The target is the HTH lysR-type domain-containing protein from Veillonella seminalis, possibly just one domain of it.

Target sequence: MLNQLRYFLAVVKYHNFTEAAEVCHISQSAISQQIKALEQDLGVQLLSRQGRSFEMTAAGEMFYQRGL

Starting antibody Fv, with its heavy chain (HC) and light chain (LC) each numbered sequentially: VH: QVQLVQSGGGVVQPGRSLKLSCLASGYTFTDNWINWVKQRPGRGLEWIGRIDPADGTTHYNQDFKDRFTISRDKSKNTLYLQMNSLRPEDTAVYYCARIEIIGLQDWGQGTLVTVSS VL: DIQMTQSPSTLSASVGDRVTITCKASENILFLLSWYQQKPGKAPKLLIYGADILHTGVPSRFSGSGSGTDFTLTISSLQPDDFATYYCGQSKGRTGTFGQGTKVEVK

Computed backbone of the complex, before any changes:
């Protein structure tokens, strides 16, 4: 969970899955899968995708502000 | 604006199967997880399971896992609850409900299933 | 599974009363607790999510508090429309659970 939180925070910080993956030294598909696993383990959706972009959900903002 | 319209209920004999439908509209179908909830007459709420419509991933309450299956059809914006080997204690109203943020923001109207001889 | 225990099971109250309902989780669920209202023949309706956030359109006499394992729903001044059954529900993790419900009925 701690690594998954770090991945979530990186994706939010860089606004880009590919860049966050590079910073975290894993593949883009791996960082995406780790964030999905975090969402399932928390029972909430943290990110939403809209076409070619994404944004943080209201639940994602609550977790970001409160620091999991 | 968000609507979950349910159908597929009815009266069935024990041992039979029934498939409930939940038609979603007013939002992008694959954006939010959908839950199924059971409520027996005069009783409380019981969580059955959840599906992520984007990839079809499901999670179940262990009490239902062997007889109930949750699925979706993205082309029809519809969620399904397949109920097999029905028993009298499965007599209930069944709801589909959408997680938008935390908890169940939008609920379907409920579908009555009656299992009797 | 995370068990949710509500208290009381039934509560008799008059219009204008302050009503308090409690919900206890068997393990830490953070702030991942919601409150629902249900009237006979209708689907449940979300009141509070994230322990203390009022859902859109819900009257301000409703409030929620708590975190971790102990949660409270408060109705500051009960109105005729508030006689109903109330449920807490947790959605932490891969399974969800509900409390057994609290029926608020006219005294």
């Amino acid at each position: 969970m701690l690594n998954q939180l770090r991945y979530f925070l990186a994706v939010v910080k860089y606004h880009n899955f590919t860049e966050a993956a590079e910073v975290c030294h894993i593949s883009q598909s791996a960082i995406s899968q780790q964030i999905k696993a975090l969402e399932q383990d928390l029972g909430v959706q943290l990110l939403s995708r809209q076409g070619r972009s994404f944004e943080m959900t209201a639940a994602g903002e609550m977790f970001y502000q409160r620091g999991l | 604006q968000v609507q979950l319209v349910q159908s597929g209920g009815g009266v069935v004999q024990p041992g039979r199967s029934l498939k409930l439908s939940c038609l979603a509209s007013g939002y992008t179908f694959t954006d939010n997880w959908i839950n199924w909830v059971k409520q027996r007459p005069g009783r409380g709420l019981e969580w059955i399971g959840r599906i992520d419509p984007a990839d079809g991933t499901t999670h179940y309450n262990q009490d239902f896992k062997d007889r109930f299956t949750i699925s979706r059809d993205k082309s029809k914006n519809t969620l399904y609850l397949q109920m097999n080997s029905l028993r009298p204690e499965d007599t209930a109203v069944y709801y589909c409900a959408r997680i938008e943020i935390i908890g169940l923001q939008d609920w379907g109207q409920g579908t009555l299933v009656t299992v009797s001889s | 599974d995370i068990q949710m225990t509500q208290s009381p099971s039934t509560l008799s109250a008059s219009v204008g009363d302050r009503v308090t309902i409690t919900c206890k989780a068997s393990e830490n669920i953070l702030f991942l607790l919601s409150w629902y209202q249900q009237k006979p023949g209708k689907a449940p309706k979300l009141l509070i999510y994230g322990a203390d956030i009022l859902h859109t359109g819900v009257p301000s006499r409703f409030s929620g508090s708590g975190s971790g394992t102990d949660f409270t729903l408060t109705i500051s001044s009960l109105q005729p429309d508030d006689f109903a059954t109330y449920y807490c529900g947790q959605s932490k993790g891969r399974t969800g659970t509900f409390g057994q419900g609290t029926k608020v009925e006219v005294k």

Nothing here is measured by experiment; all structures and binding effects are computational predictions.

## LC position 92

With K to R at position 92 of the LC, is predicted binding tightened or loosened? Seemingly neither, so the starting design remains the current lead.

In CDR-L3, K92 only grazes target L42, and R92 brushes target M1, D41 and L42 just as lightly. LC F31 gains a contact with target L68, while LC G93 loses its backbone hydrogen bond to target L42. Exchanging positive side chains at this marginal position appears to matter little.

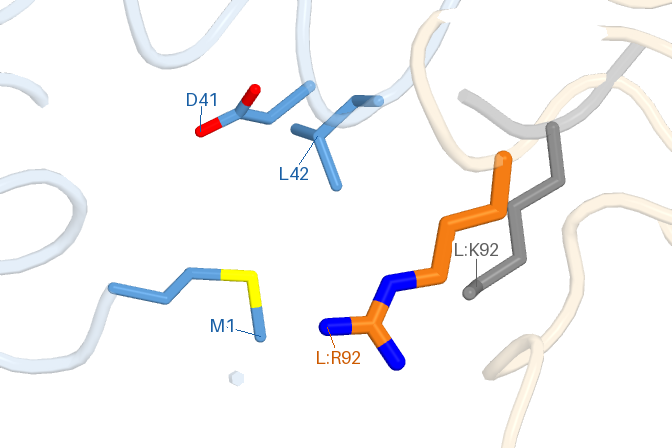
LC K to R at position 92 is shown near target M1, D41 and L42, with the old side chain gray, the new one orange and target residues blue. Each close-up shows one of several predicted models, with close polar atoms joined by dashes; a bond that most other predictions lack is treated as absent in the text.

## LC position 31

How would you describe the predicted impact of F to Y at position 31 of the LC? Negative, most likely, and the mutation is dropped.

F31, in CDR-L1, rests against target M62, F63 and R66. The added hydroxyl may suit this largely nonpolar patch poorly, but Y31 cannot be placed reliably, so that explanation is tentative.

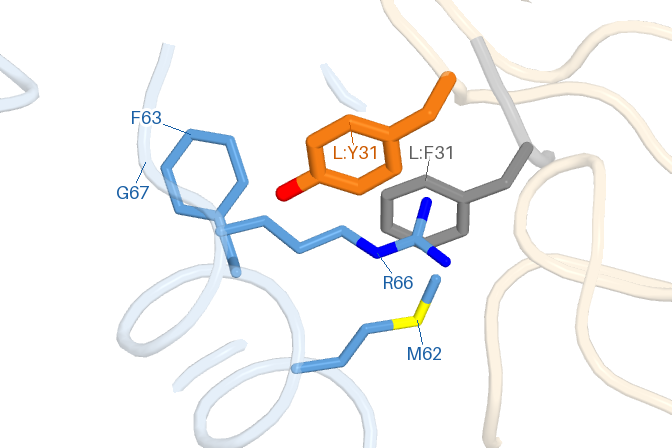
LC F to Y at position 31 is shown with target M62, F63, R66 and G67.

## HC position 102

Is it correct to say that I to F at position 102 of the HC outperforms the current lead in predicted binding? Correct; it does, and this variant takes over.

In CDR-H3, I102 reaches only target M62, whereas F102 lies against L42, V44, A59, M62 and F63. The broad ring probably fills a hydrophobic hollow that I leaves partly empty. Nearby contacts rearrange too: HC T30 gains a backbone hydrogen bond to target Q45, HC D52 forms a salt bridge with target K36, and HC R50 trades one hydrogen bond to target Q40 for one to the D41 backbone. HC W33 lets go of target E39 and Q45.

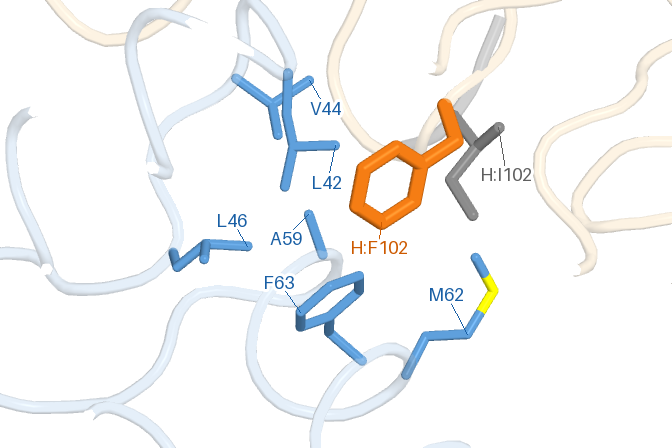
HC I to F at position 102 is shown with target L42, V44, L46, A59, M62 and F63, the old binder overlaid on the new pose.

## HC position 50

With R to L at position 50 of the HC, is the binder predicted to become less sticky toward the target? Yes, much less sticky, so R50 stays.

From CDR-H2, R50 hydrogen bonds to the backbone of target Q40 and D41 and leans on G43. Backbone carbonyls at the end of a helix are natural partners for its long, positive side chain. L50 is shorter, cannot donate such bonds and makes no lasting contact. The bond from HC T30 to target Q45 also disappears.

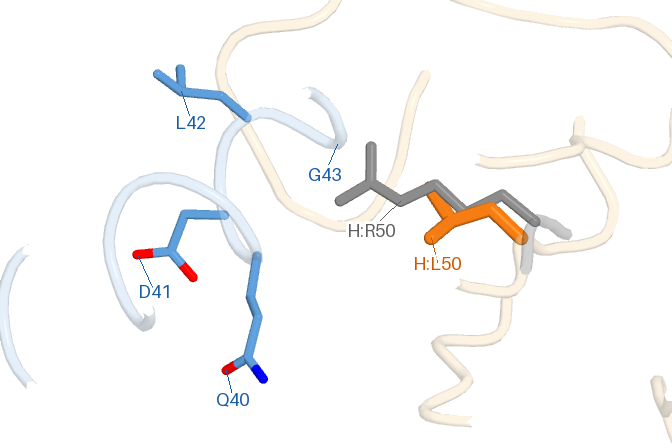
HC R to L at position 50 is shown with target Q40, D41, L42 and G43.

## HC position 99 and LC position 31

Could I to F at position 99 of the HC, together with F to W at position 31 of the LC, cost the binder some grip? No, the modelled grip tightens, and both mutations enter the current lead.

In CDR-H3, I99 touches target V44, and F99 extends that to G43. LC W31 meets the same target M62, F63 and R66 as F31, with a larger ring system. HC D52 also gains a hydrogen bond to target Q45, and LC L32 a contact with target L42. Fuller aromatic coverage is a plausible cause, though this variant cannot divide the credit between the mutations.

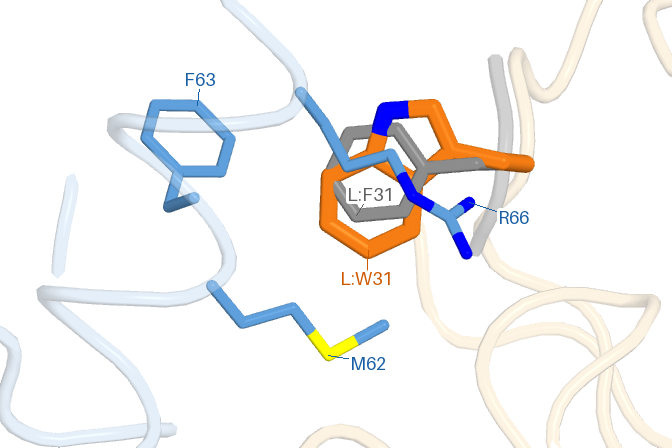
LC F to W at position 31 is shown with target M62, F63 and R66.

## LC position 32

With L to M at position 32 of the LC, is predicted binding tightened or loosened? Tightened, by the look of it, making this the current lead.

At this stage L32, in CDR-L1, contacts only target L42. The longer, more flexible M32 spans both L42 and F63, which probably seats it better on the hydrophobic surface. HC R50 adds a hydrogen bond to the target L42 backbone and HC F102 reaches target L46, although HC H59 loses touch with target Q40.

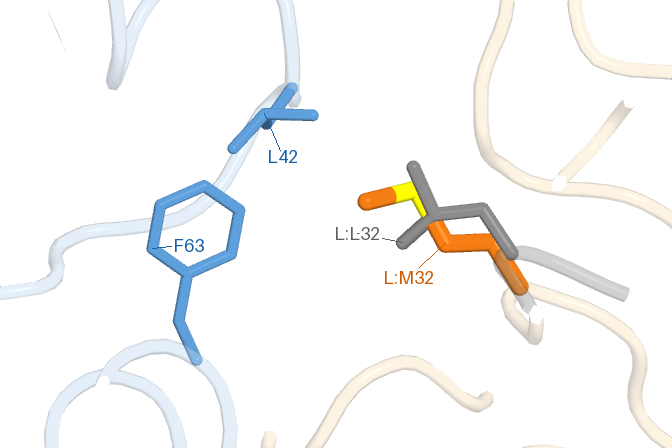
LC L to M at position 32 is shown with target L42 and F63.

## LC position 53

How would you describe the predicted impact of I to R at position 53 of the LC? Negative, most likely, so I53 is retained.

I53, in CDR-L2, makes a nonpolar contact with target M62. R53 gives that up and brings a positive charge close to target R66. Lost packing and charge repulsion could both contribute.

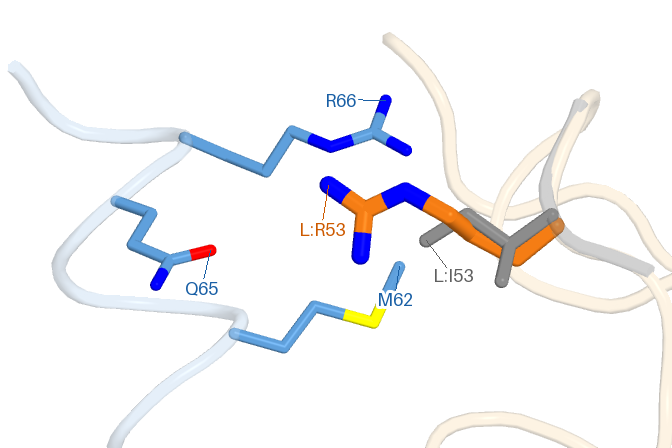
LC I to R at position 53 is shown with target M62, Q65 and R66.

## HC position 101

Is it correct to say that I to L at position 101 of the HC outperforms the current lead? Incorrect; it is predicted to underperform and is set aside.

Both side chains touch target A58 and M62 from CDR-H3, so the differences lie around them. HC H59 regains target Q40, but HC R50 loses its bond to the target L42 backbone, HC F102 loses target L46, and LC I53 loses target M62. Moving the side chain's branch point may disturb how neighboring residues settle.

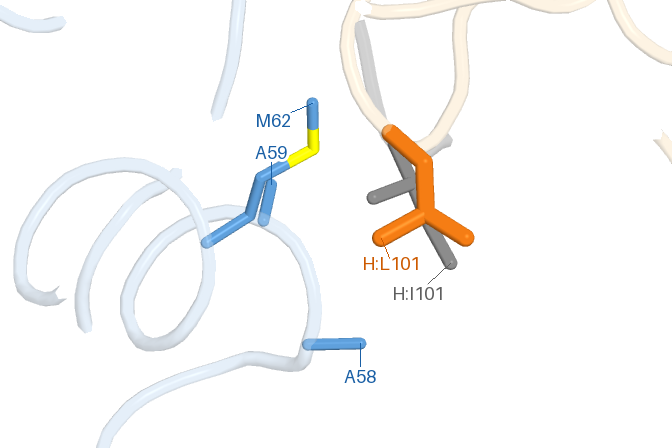
HC I to L at position 101 is shown with target A58, A59 and M62.

## LC position 32 again

With M to V at position 32 of the LC, is the binder predicted to become less sticky? Yes, less sticky, and M32 stays.

M32 bridges target L42 and F63, while V32 holds no consistent contact. HC R50 also loses its bond to target L42, and HC F102 its contact with target L46. Since M is favored over both L and V, reach seems to matter as well as hydrophobicity.

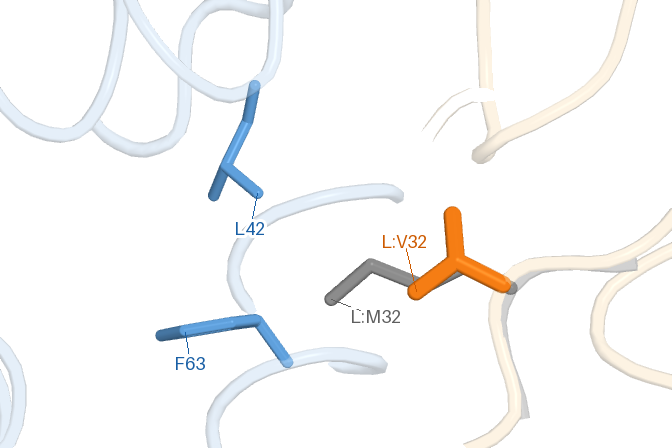
LC M to V at position 32 is shown with target L42 and F63.

## HC position 57

Could T to I at position 57 of the HC cost the binder some grip? No, the modelled grip stays about as before, and the current lead is unchanged.

T57, in CDR-H2, only skims target Q40. I57 rests against it more fully, as does HC H59. Extra nonpolar contact with this polar residue apparently earns little.

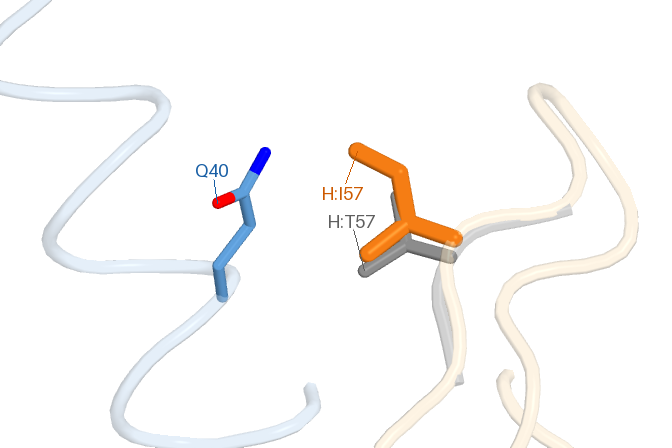
HC T to I at position 57 is shown with target Q40.

## LC position 49

With Y to W at position 49 of the LC, is predicted binding tightened or loosened? Greatly loosened, by the look of it, so Y49 is kept.

This framework residue touches target M62 as either Y or W. With W49, however, HC I101 loses target M62 and HC F102 loses target L46. The bulkier ring may crowd CDR-H3 out of its preferred fit.

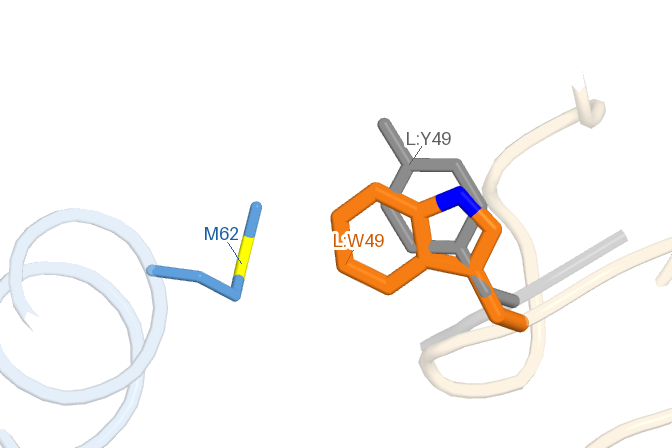
LC Y to W at position 49 is shown with target M62.

## HC position 33

How would you describe the predicted impact of W to N at position 33 of the HC? Negligible, most likely, and the current lead keeps W33.

In CDR-H1, W33 covers target Q40, G43 and V44. N33 contacts only G43 but also hydrogen bonds to its backbone, while HC R50 loses its bond to target L42. The new polar contact may offset the lost ones.

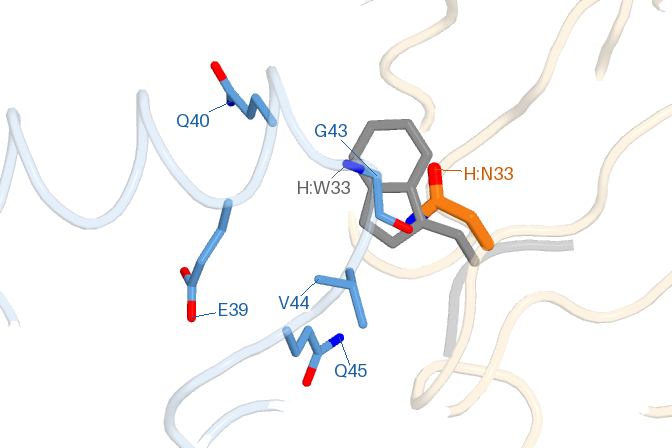
HC W to N at position 33 is shown with target E39, Q40, G43, V44 and Q45.

## HC positions 31 and 101

Is it correct to say that the HC variant with D to R at position 31 and I to L at position 101 outperforms the current lead? Incorrect; it underperforms in the prediction, and neither mutation is kept.

D31, in CDR-H1, hydrogen bonds through its backbone to target Q45, which R31 merely grazes. L101 still touches target A58 and M62, and the surrounding contacts shift just as with L101 alone. That mutation could account for the decline, leaving the effect of R31 unclear.

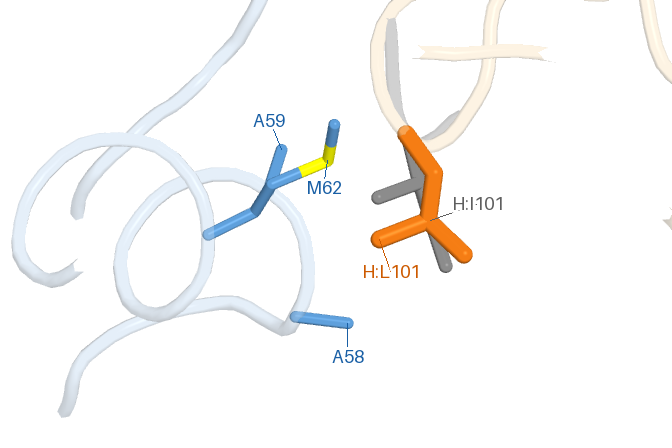
HC I to L at position 101 is shown with target A58, A59 and M62.

## LC position 31 again

With W to F at position 31 of the LC, is the binder predicted to become less sticky? Yes, far less sticky, so W31 remains.

The smaller ring still meets target M62, F63 and R66, but HC R50 loses its bond to target L42 and HC F102 loses target L46. This reversal isolates position 31 and shows that W matters in the current lead, perhaps by covering the patch more fully. The separate contribution of HC F99 remains unknown.

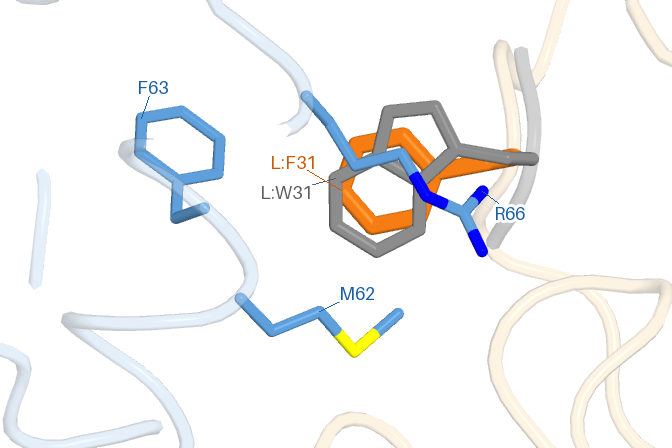
LC W to F at position 31 is shown with target M62, F63 and R66.

## LC position 50

Could G to E at position 50 of the LC cost the binder some grip? Yes, the modelled grip loosens sharply, and G50 stays.

G50, in CDR-L2, makes a backbone hydrogen bond to target R66. E50 keeps it, adds a salt bridge to R66 and touches target M62. Yet HC R50, I101 and F102 lose their contacts with target L42, A58 and L46, respectively. Making room for a side chain here probably costs more than the salt bridge returns.

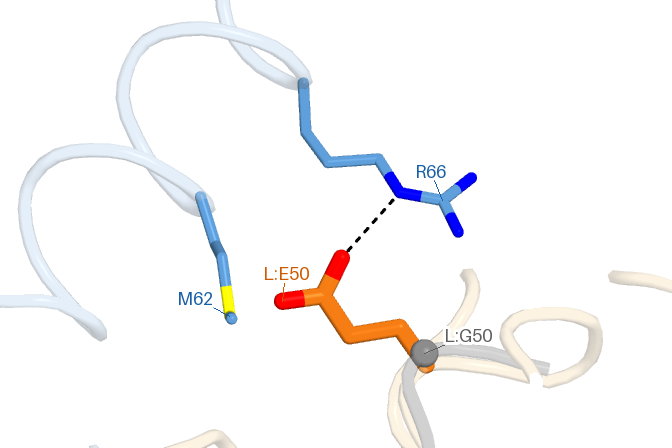
LC G to E at position 50 is shown with target M62 and R66.

## HC position 101 again

With I to T at position 101 of the HC, is predicted binding tightened or loosened? Loosened, by the look of it, so I101 is retained.

I101 touches target A58 and M62, but the smaller, polar T101 reaches only A58. LC I53 loses target M62 as well. Together with the L variant, this suggests that the position needs both the nonpolar bulk and the shape of I.

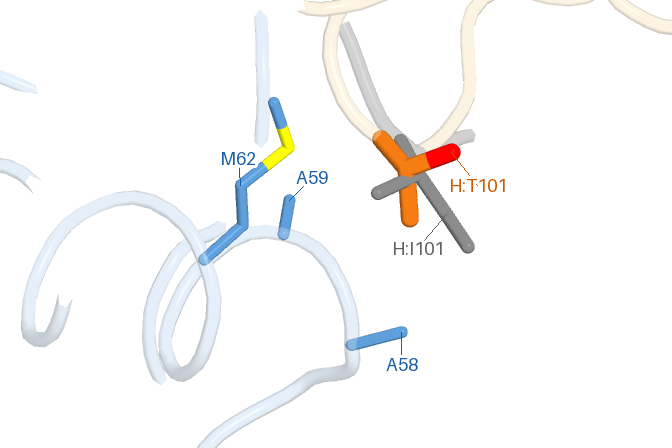
HC I to T at position 101 is shown with target A58, A59 and M62.

## HC position 50 again

How would you describe the predicted impact of R to D at position 50 of the HC? Strongly negative, most likely, and the mutation is rejected.

R50 now hydrogen bonds to the backbone of target Q40, D41 and L42 and lies against G43. D50 keeps none of this. HC F102 also loses target L46, and LC R94 its salt bridge to target D41. Like L, D lacks the reach and donor groups that this site seems to require, and its charge may repel D41.

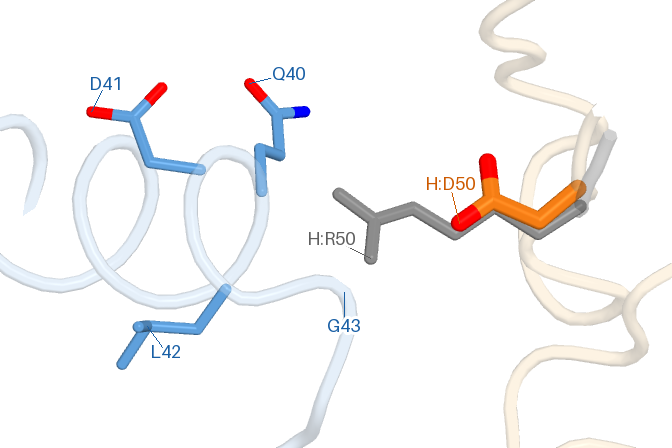
HC R to D at position 50 is shown with target Q40, D41, L42 and G43.

## What the target wants

The overall best design carries HC F99 and F102 with LC W31 and M32. It is predicted to bind far better than the start, with a confidently modelled interface.

Final sequences: VH: QVQLVQSGGGVVQPGRSLKLSCLASGYTFTDNWINWVKQRPGRGLEWIGRIDPADGTTHYNQDFKDRFTISRDKSKNTLYLQMNSLRPEDTAVYYCARFEIFGLQDWGQGTLVTVSS VL: DIQMTQSPSTLSASVGDRVTITCKASENILWMLSWYQQKPGKAPKLLIYGADILHTGVPSRFSGSGSGTDFTLTISSLQPDDFATYYCGQSKGRTGTFGQGTKVEVK

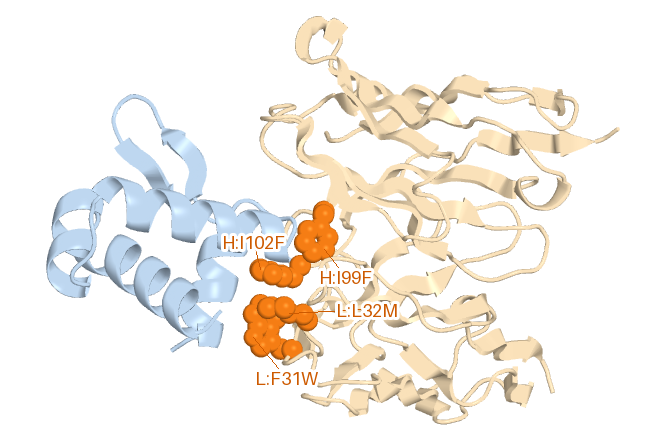
The whole final complex is shown with the target pale blue, the binder pale orange and the side chains that differ from the start as orange spheres.

The predictions favor large, well-fitted hydrophobic side chains on the target surface around L42, V44, M62 and F63. That means aromatic rings at HC 102 and LC 31, preferably F and W respectively, and the long, flexible M at LC 32. Around target M62 they favor I at HC 101 and LC 53, Y at LC 49 and the tiny G at LC 50. HC F99 covers target G43 and V44, though its own benefit is untested.

The main polar anchor appears to be HC R50, donating hydrogen bonds to the target backbone from Q40 to L42. Modelled salt bridges join HC D55, LC D52 and LC R94 to target K36, R66 and D41, respectively, while HC T30, D31 and D52 hydrogen bond to target Q45. HC 33, HC 57 and LC 92 tolerate the substitutions tried.

The predictions argue against removing HC R50, shrinking LC 31 or 32, reshaping HC 101, adding bulk at LC 49 or 50, or placing a positive charge at LC 53 beside target R66. Even a new salt bridge can be a poor trade when it unsettles the contacts around it.